A glutamate juts from a loop just past the end of a helix, with leucines close by and an arginine-bearing helix alongside. This is the site on the target, an HTH LysR-type domain-containing protein from a Latescibacteria bacterium, and the binder is a nanobody. All structures here are models, and the effects on binding are computed estimates that no experiment has tested.

Target sequence: MRVKSKVWVELEGEPVLGDAKVRLLEEIDAKGSIKAAASALGMTYRGAWAKLRAMEERLGERLVERRAGGPSGGGSTLTPLARELVRRYKAFREGINEYVDRRFEEFFYR

Starting nanobody: EVQLVESGGGLVQAGGSLRLSCVASGIIVSKTSMAWYRQPPGNERDWVATISPKFTLDADSVKGRFTVSRDNAKNTLYLQMNSLEPEDTATYYCWDANNRIWGQGTLVTVSS

Here is the predicted structure of the unmutated complex.
């Protein structure tokens, strides 16, 4: 028997960050476009855009902005706020599954 | 017309403190997503802190040293800067994220 754990962050009762949401932001940053990120995550473009839009509405803040054009052209990038939220979420998330697994083993088997 | 006017910059020694002000007109600060940015000499503008109706967040480089706040009666945004270091030397800008309007900036110089 094995335990699974899921965590997410709410603002005013609404989900604003979680594993899937943060992975979407990371992929947008890595790929430079929402469409490429959606493809990499096995999501439709419309589904990825809707998830991003919901996060932005709940936060009241932009998370993705159009990258200024350069030799390689324009694209999408994370806002400074979004980069910091991703960094903090990943740091917060570190070690939580291992702790939960250890507690489950302790009380269910030992 | 939205106008943002920063003040409070100047020369300060390392370890010192300053409070920057951003007086806003044409918006209601308590209902607006506002931020502080800074531009060190010869560099791009860096995000410092965000204050929105729902939350506040500070950049790691200033966490624990800077505090963003507002006075709704004066329609003013503040940046309290403590334990200043030479790398904090920059022009500091107030930003209205809703209307995408910058203030004129106020220069902060931190000497060793």
């Amino acid at each position: 028997m094995r335990v699974k754990s899921k965590v997410w962050v709410e603002l005013e009762g609404e989900p604003v960050l979680g594993d899937a949401k943060v992975r979407l932001l990371e992929e947008i940053d890595a790929k430079g476009s929402i469409k490429a990120a959606a493809s990499a995550l096995g999501m439709t473009y419309r589904g990825a855009w809707a998830k991003l839009r919901a996060m932005e509405e709940r936060l009241g803040e932009r998370l993705v902005e159009r990258r200024a054009g350069g030799p390689s052209g324009g694209g999408s990038t994370l806002t400074p706020l979004a980069r910091e939220l991703v960094r903090r979420y990943k740091a917060f998330r570190e070690g939580i599954n291992e702790y939960v697994d250890r507690r489950f083993e302790e009380f269910f088997y030992r | 017309e939205v106008q943002l006017v920063e003040s409070g910059g100047g020369l300060v020694q390392a370890g010192g403190s300053l409070r920057l002000s951003c007086v806003a007109s044409g918006i209601i600060v308590s209902k607006t997503s506002m931020a502080w940015y800074r531009q060190p000499p010869g560099n791009e503008r860096d995000w410092v802190a965000t204050i929105s109706p729902k939350f506040t967040l500070d950049a790691d480089s200033v966490k624990g040293r800077f505090t963003v706040s507002r006075d709704n009666a004066k329609n003013t945004l503040y940046l309290q800067m403590n334990s200043l270091e030479p790398e904090d030397t920059a022009t500091y800008y107030c930003w209205d994220a809703n209307n995408r309007i910058w203030g004129q900036g106020t220069l902060v110089t931190v000497s060793s």

Residues are numbered sequentially along each chain, not by an antibody scheme. At the start, the binder's Ser33, in CDR1, hydrogen-bonds to that glutamate, the target's Glu61. In CDR2, Lys54 lies against the target's Leu11 and Glu12 and bonds to the backbone of Arg58, while Phe55 and Leu57 meet target leucines. The framework's Trp47 rests on the target's Pro80 and Glu84, and its Asp60 forms salt bridges with Arg87 and Arg88.

Every mutation is in the binder. Each trial is built on and compared with the template, meaning the best design so far.

What does Ser52Asn do in CDR2? The mutant is predicted to bind better and becomes the template. Serine only grazes the target's Glu61, whereas asparagine lies against it and hydrogen-bonds both to it and to the backbone of Leu59. The amide seems to have the reach that the hydroxyl lacks. Elsewhere, the binder's Trp47 gains contact with the target's Leu81, and Phe55 with Leu11.

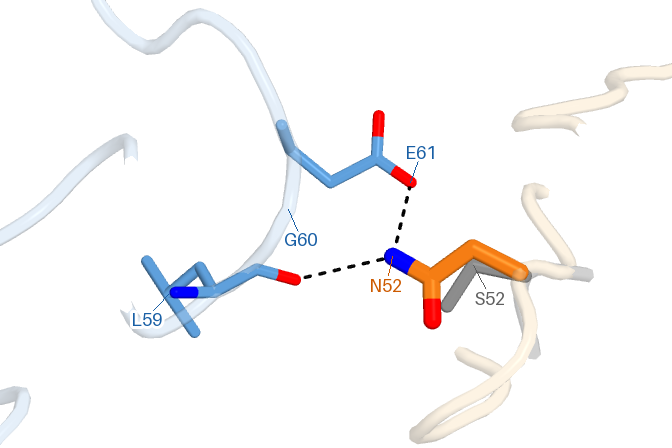
Ser52Asn beside the target's Leu59, Gly60 and Glu61, with the old side chain in gray, the new one in orange and target residues in blue. Dashes in these pictures mark polar contacts in a single prediction; only those that persist from model to model count as bonds in the text.

How does Asn52His fare? It is expected to be a much weaker binder, so asparagine stays. The model finds no reliable placement for the mutant on the target. Histidine can form hydrogen bonds too, but its ring is probably too bulky or wrongly angled to reproduce the links to Leu59 and Glu61.

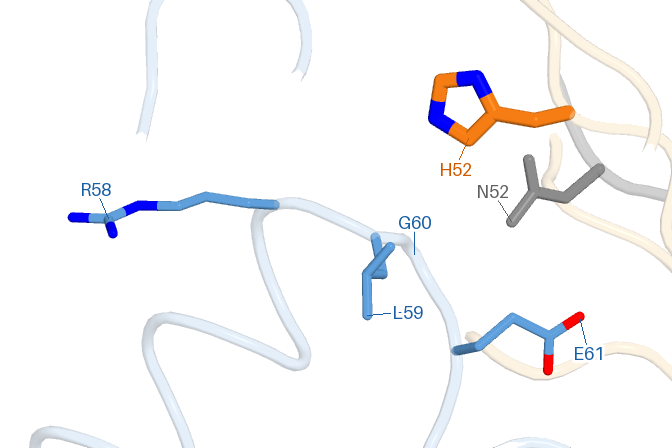
Asn52His with the target's Arg58, Leu59, Gly60 and Glu61.

What follows from Asp58Glu, further along CDR2? The modelled interface improves, and the mutation joins the template. Both residues hydrogen-bond to the target's Arg88 through their own backbone, so the longer side chain adds no direct contact. The binder's Asp60 gains a backbone hydrogen bond to the target's Glu84, which suggests a small local adjustment, though the contacts do not fully explain the result.

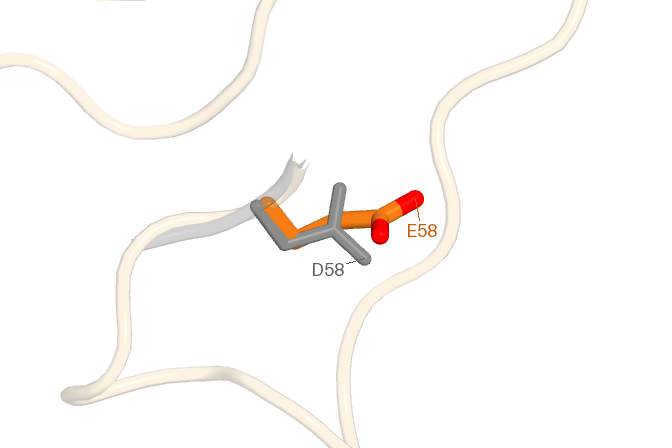
Asp58Glu, with no target residue near enough to be drawn.

What happens with Ser33Gly in CDR1? This version is predicted to bind worse and is set aside. Serine's hydrogen bond to the target's Glu61 disappears, and glycine hardly reaches that residue. Losing a hydroxyl partner for the carboxylate is the likely cost.

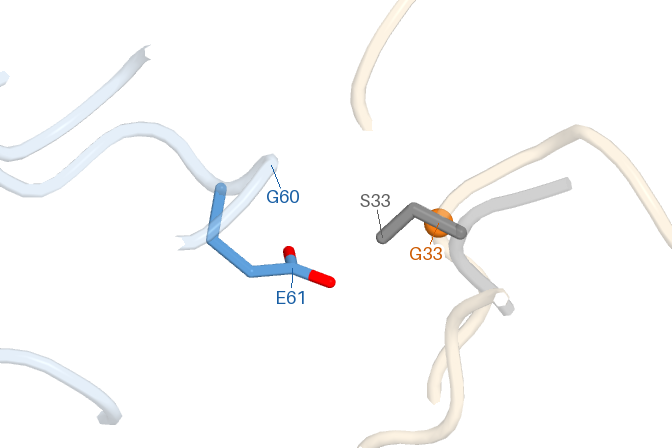
Ser33Gly next to the target's Gly60 and Glu61.

How does the complex respond to Phe55Lys? The modelled interface deteriorates sharply, and phenylalanine is kept. In the template, this CDR2 ring nestles among the target's Leu11, Leu59, Glu61 and Leu81; with lysine, the complex cannot be modelled with confidence. A positive charge might seem suited to Glu61, but the surroundings are mostly hydrophobic and probably make that charge costly to bury.

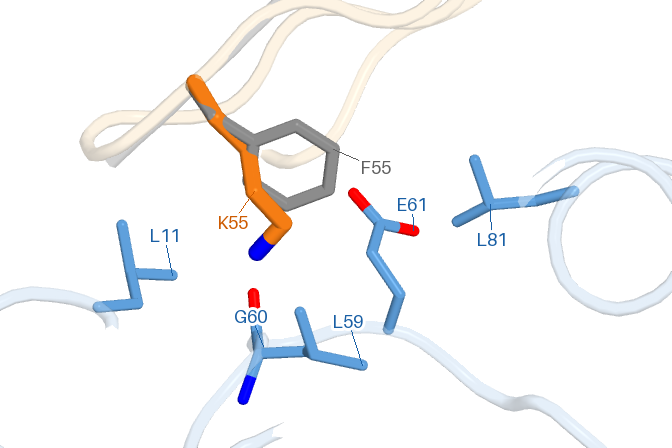
Phe55Lys laid onto the template's pose, among the target's Leu11, Leu59, Glu61 and Leu81.

What about Ser33His? The mutant is expected to be a far weaker binder and is dropped. Where serine bonds to the target's Glu61, histidine leaves the model without a dependable arrangement of the two proteins. Taken with the glycine result, this suggests that the position needs a hydrogen-bonding group but has little room for it.

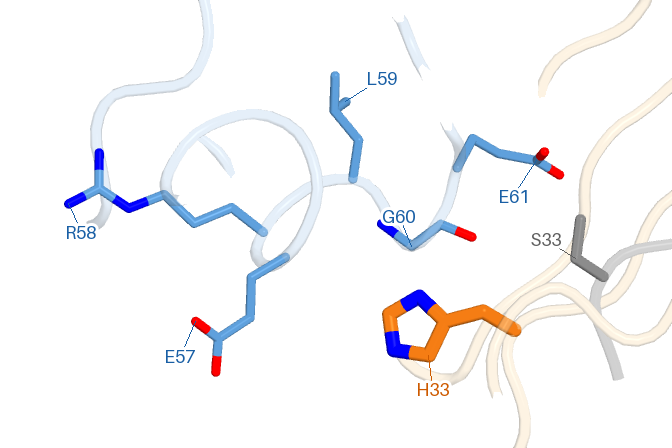
Ser33His with the target's residues from Glu57 to Glu61.

What is the effect of Leu57Gln in CDR2? It is predicted to bind much worse, leaving the template unchanged. Leucine lies against the target's Leu81, Leu85 and Arg88, while the glutamine version has no trustworthy docked position. The likely trouble is a polar amide on a patch formed by leucines and the hydrocarbon stretch of an arginine.

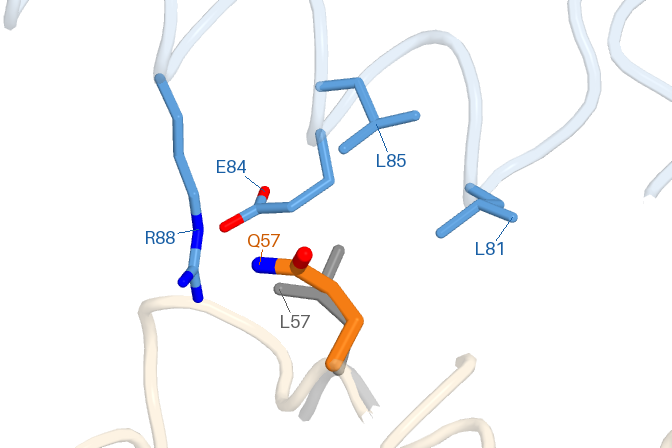
Leu57Gln facing the target's Leu81, Glu84, Leu85 and Arg88.

How does Thr50Val + Phe55Tyr, a pair in CDR2, turn out? The modelled interface deteriorates greatly, and neither mutation is kept. In the template, Thr50 just brushes the target's Glu61 and Phe55 sits among the leucines; the double mutant's placement is uncertain. Valine removes a hydroxyl near a carboxylate, and tyrosine brings one into hydrophobic surroundings. Either could be responsible, and this trial cannot separate them.

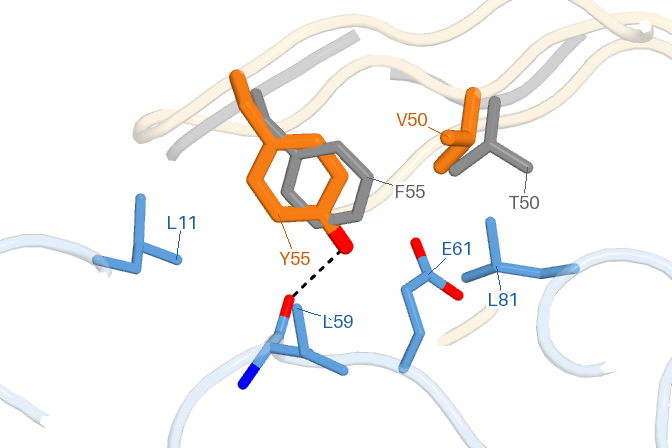
Thr50Val + Phe55Tyr with the target's Leu11, Leu59, Glu61 and Leu81.

Where does Asn52Leu lead? It is expected to be a much weaker binder, and the template stands. No convincing complex emerges. Leucine is close to asparagine in size and shape, but its side chain cannot hydrogen-bond to the target's Glu61 or the Leu59 backbone, so polarity appears to matter here as well as fit.

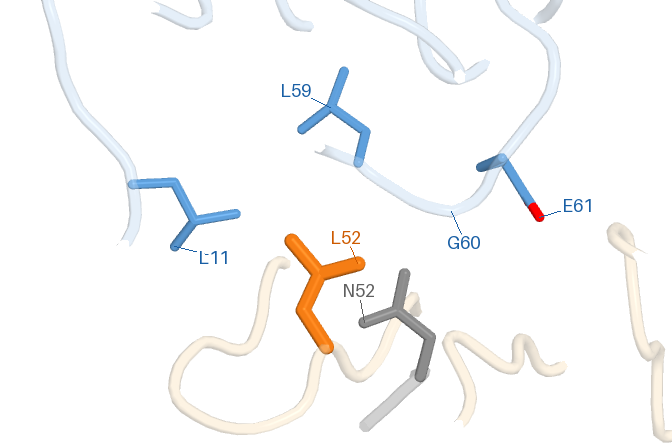
Asn52Leu near the target's Leu11, Leu59, Gly60 and Glu61.

And Asn52Ile? This mutant is predicted to bind far worse and is discarded, with the model unable to settle on how it docks. Isoleucine offers no polar group to replace the amide's bonds to Leu59 and Glu61. It also branches right beside the backbone, which may crowd the target's loop.

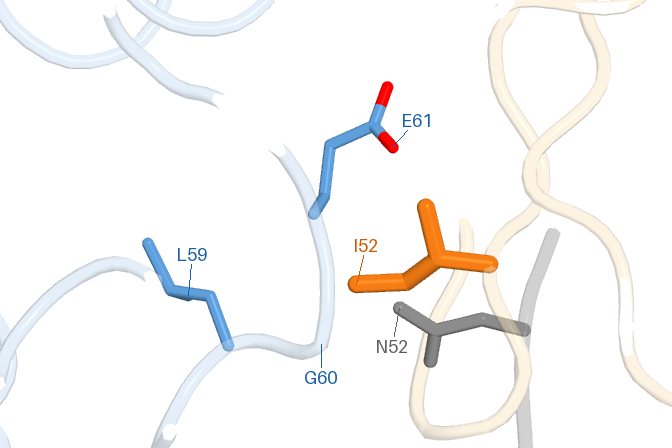
Asn52Ile beside the target's Leu59, Gly60 and Glu61.

What comes of Met34Leu + Asn52Ile? The modelled interface deteriorates severely, so both mutations are left behind. Met34, in CDR1, has no consistent contact with the target in the template, and the double mutant cannot be placed reliably. Asn52Ile alone already has this effect, so the trial shows only that Met34Leu does not rescue it.

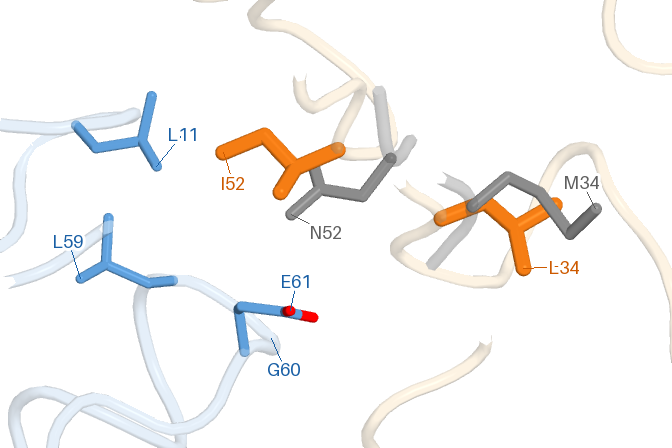
Met34Leu + Asn52Ile with the target's Leu11, Leu59, Gly60 and Glu61.

What does Phe55Asp bring? The design is expected to be a far weaker binder and is not carried forward. The ring's contacts give way to a complex too uncertain to interpret. Aspartate would put a short, negative side chain among the target's leucines and next to the negative Glu61. Since lysine also fares poorly, the position seems to want hydrophobic surface rather than either charge.

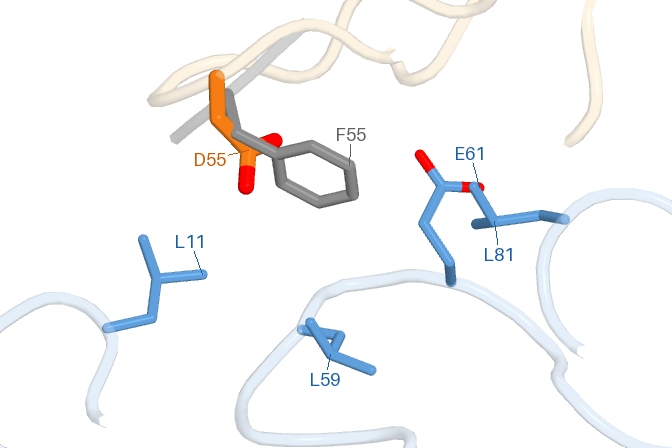
Phe55Asp laid onto the template's pose, with the target's Leu11, Leu59, Glu61 and Leu81.

How does Asn52Thr compare? It is predicted to bind much worse, and asparagine again remains. This mutant does dock, but threonine only skims the target's Leu59, Gly60 and Glu61, without asparagine's hydrogen bonds. The binder's Phe55 also loses contact with Glu61. Like the original serine, threonine is probably too short, and its extra methyl group may disturb the fit further.

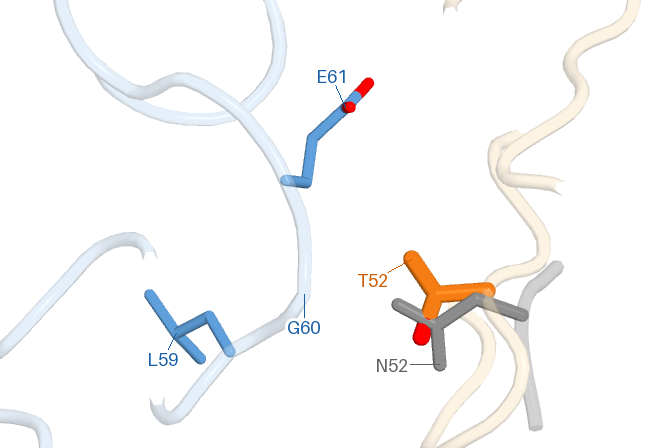
Asn52Thr alongside the target's Leu59, Gly60 and Glu61.

What changes with Phe55Trp? The modelled interface deteriorates markedly, so the template keeps Phe55. Tryptophan touches the same target residues and adds a hydrogen bond to the Leu59 backbone. The binder's Ser33 also gains a bond to the Gly60 backbone, and Tyr37 reaches the target's Pro80.

However, the binder's Asn52 loses its bond to Glu61, Lys54 its bond to the Arg58 backbone, and Leu57 its contact with Leu81. The larger ring appears to shift its neighbors out of register, a reminder that new contacts need not make up for displaced ones.

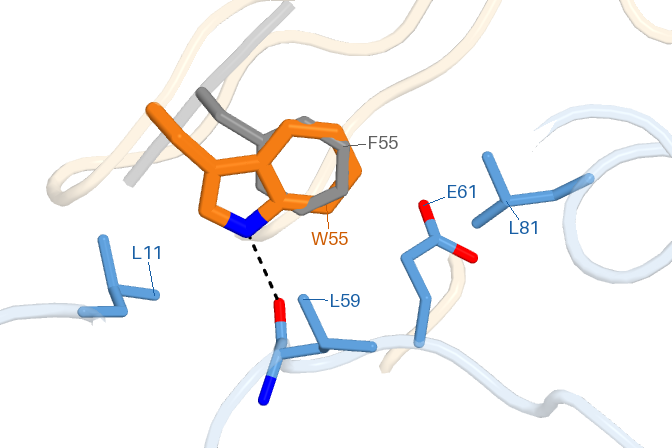
Phe55Trp among the target's Leu11, Leu59, Glu61 and Leu81.

What is the result of Asn52Phe? The mutant is expected to be a much weaker binder and is passed over. It yields no credible docked structure. Phenylalanine removes the amide that bonds to the target's Leu59 and Glu61, and probably adds more bulk than the space can hold.

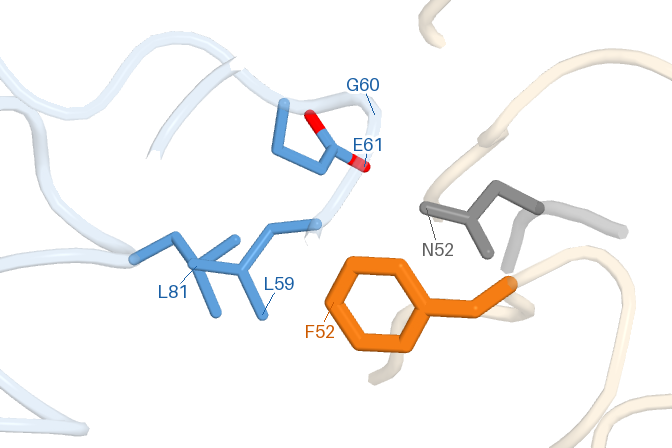
Asn52Phe with the target's Leu59, Gly60, Glu61 and Leu81.

How does Asn52Gln behave? It is predicted to bind far worse, and the template is retained. Glutamine carries the same amide just one carbon further out, yet its placement on the target is unresolved. The bonds to Leu59 and Glu61 therefore seem to depend on exact reach as well as chemistry.

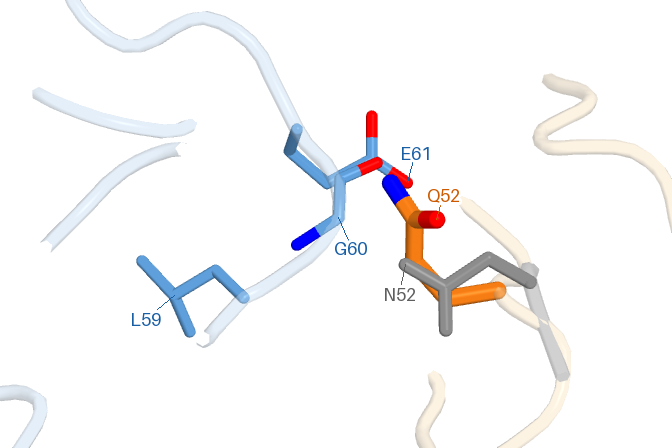
Asn52Gln laid onto the template's pose, beside the target's Leu59, Gly60 and Glu61.

What does Thr50Gln + Leu57Ile do in CDR2? The pair is expected to make a stronger binder, and both mutations enter the template. Where threonine scarcely meets the target's Glu61, glutamine lies against it and forms a hydrogen bond. Isoleucine keeps leucine's contacts with Leu81 and Arg88 but gives up Leu85. The new bond is a plausible source of the gain, but neither mutation is tried alone, so neither can be given the credit.

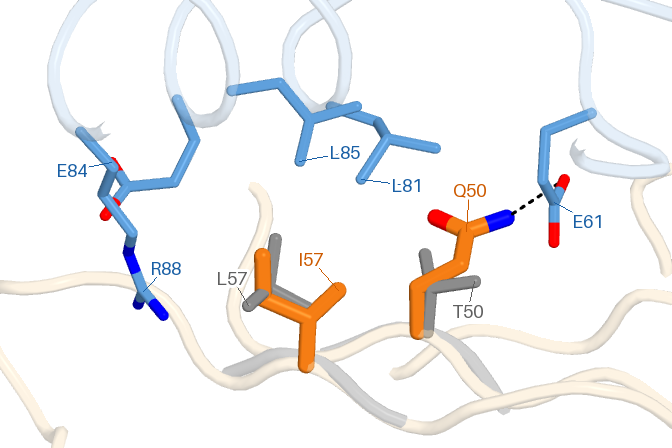
Thr50Gln + Leu57Ile with the target's Glu61, Leu81, Glu84, Leu85 and Arg88.

The best design overall carries Thr50Gln + Ser52Asn + Leu57Ile + Asp58Glu. It is predicted to bind far better than the starting nanobody, and its interface is modelled with confidence.

Final nanobody: EVQLVESGGGLVQAGGSLRLSCVASGIIVSKTSMAWYRQPPGNERDWVAQINPKFTIEADSVKGRFTVSRDNAKNTLYLQMNSLEPEDTATYYCWDANNRIWGQGTLVTVSS

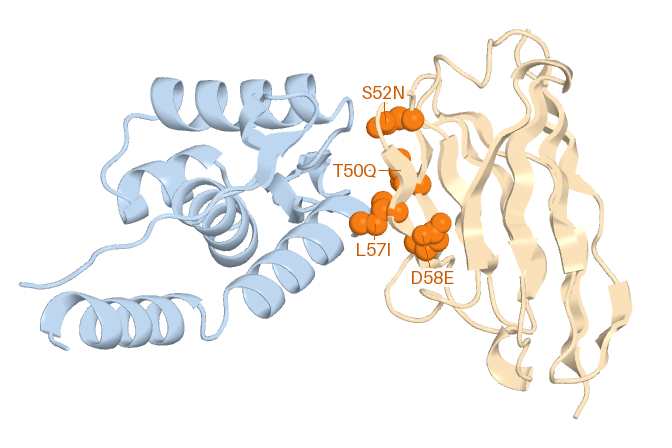
The whole final complex, with the target in pale blue, the binder in pale orange and side chains that differ from the start as orange spheres.

For this target, the predictions favor surrounding Glu61 with neutral hydrogen-bonding side chains of the right length: the binder's Ser33, Asn52 and, judged only as part of a pair, Gln50. Asparagine at 52 also reaches the target's Leu59 backbone and outperforms every alternative tried.

The target's leucines call for hydrophobic partners, with phenylalanine at binder position 55 and leucine or isoleucine at 57. Glutamate is preferred to aspartate at 58, for reasons that remain unclear. The binder's Trp47 against Pro80, Leu81 and Glu84, Lys54 at the Arg58 backbone, and Asp60 in a salt bridge with Arg87 complete the modelled interface, although none is tested by mutation.

The predictions argue against removing the hydroxyl or adding a ring at 33, against nonpolar, bulkier or shorter residues at 52, against charge or an oversized ring at 55, and against a polar amide at 57.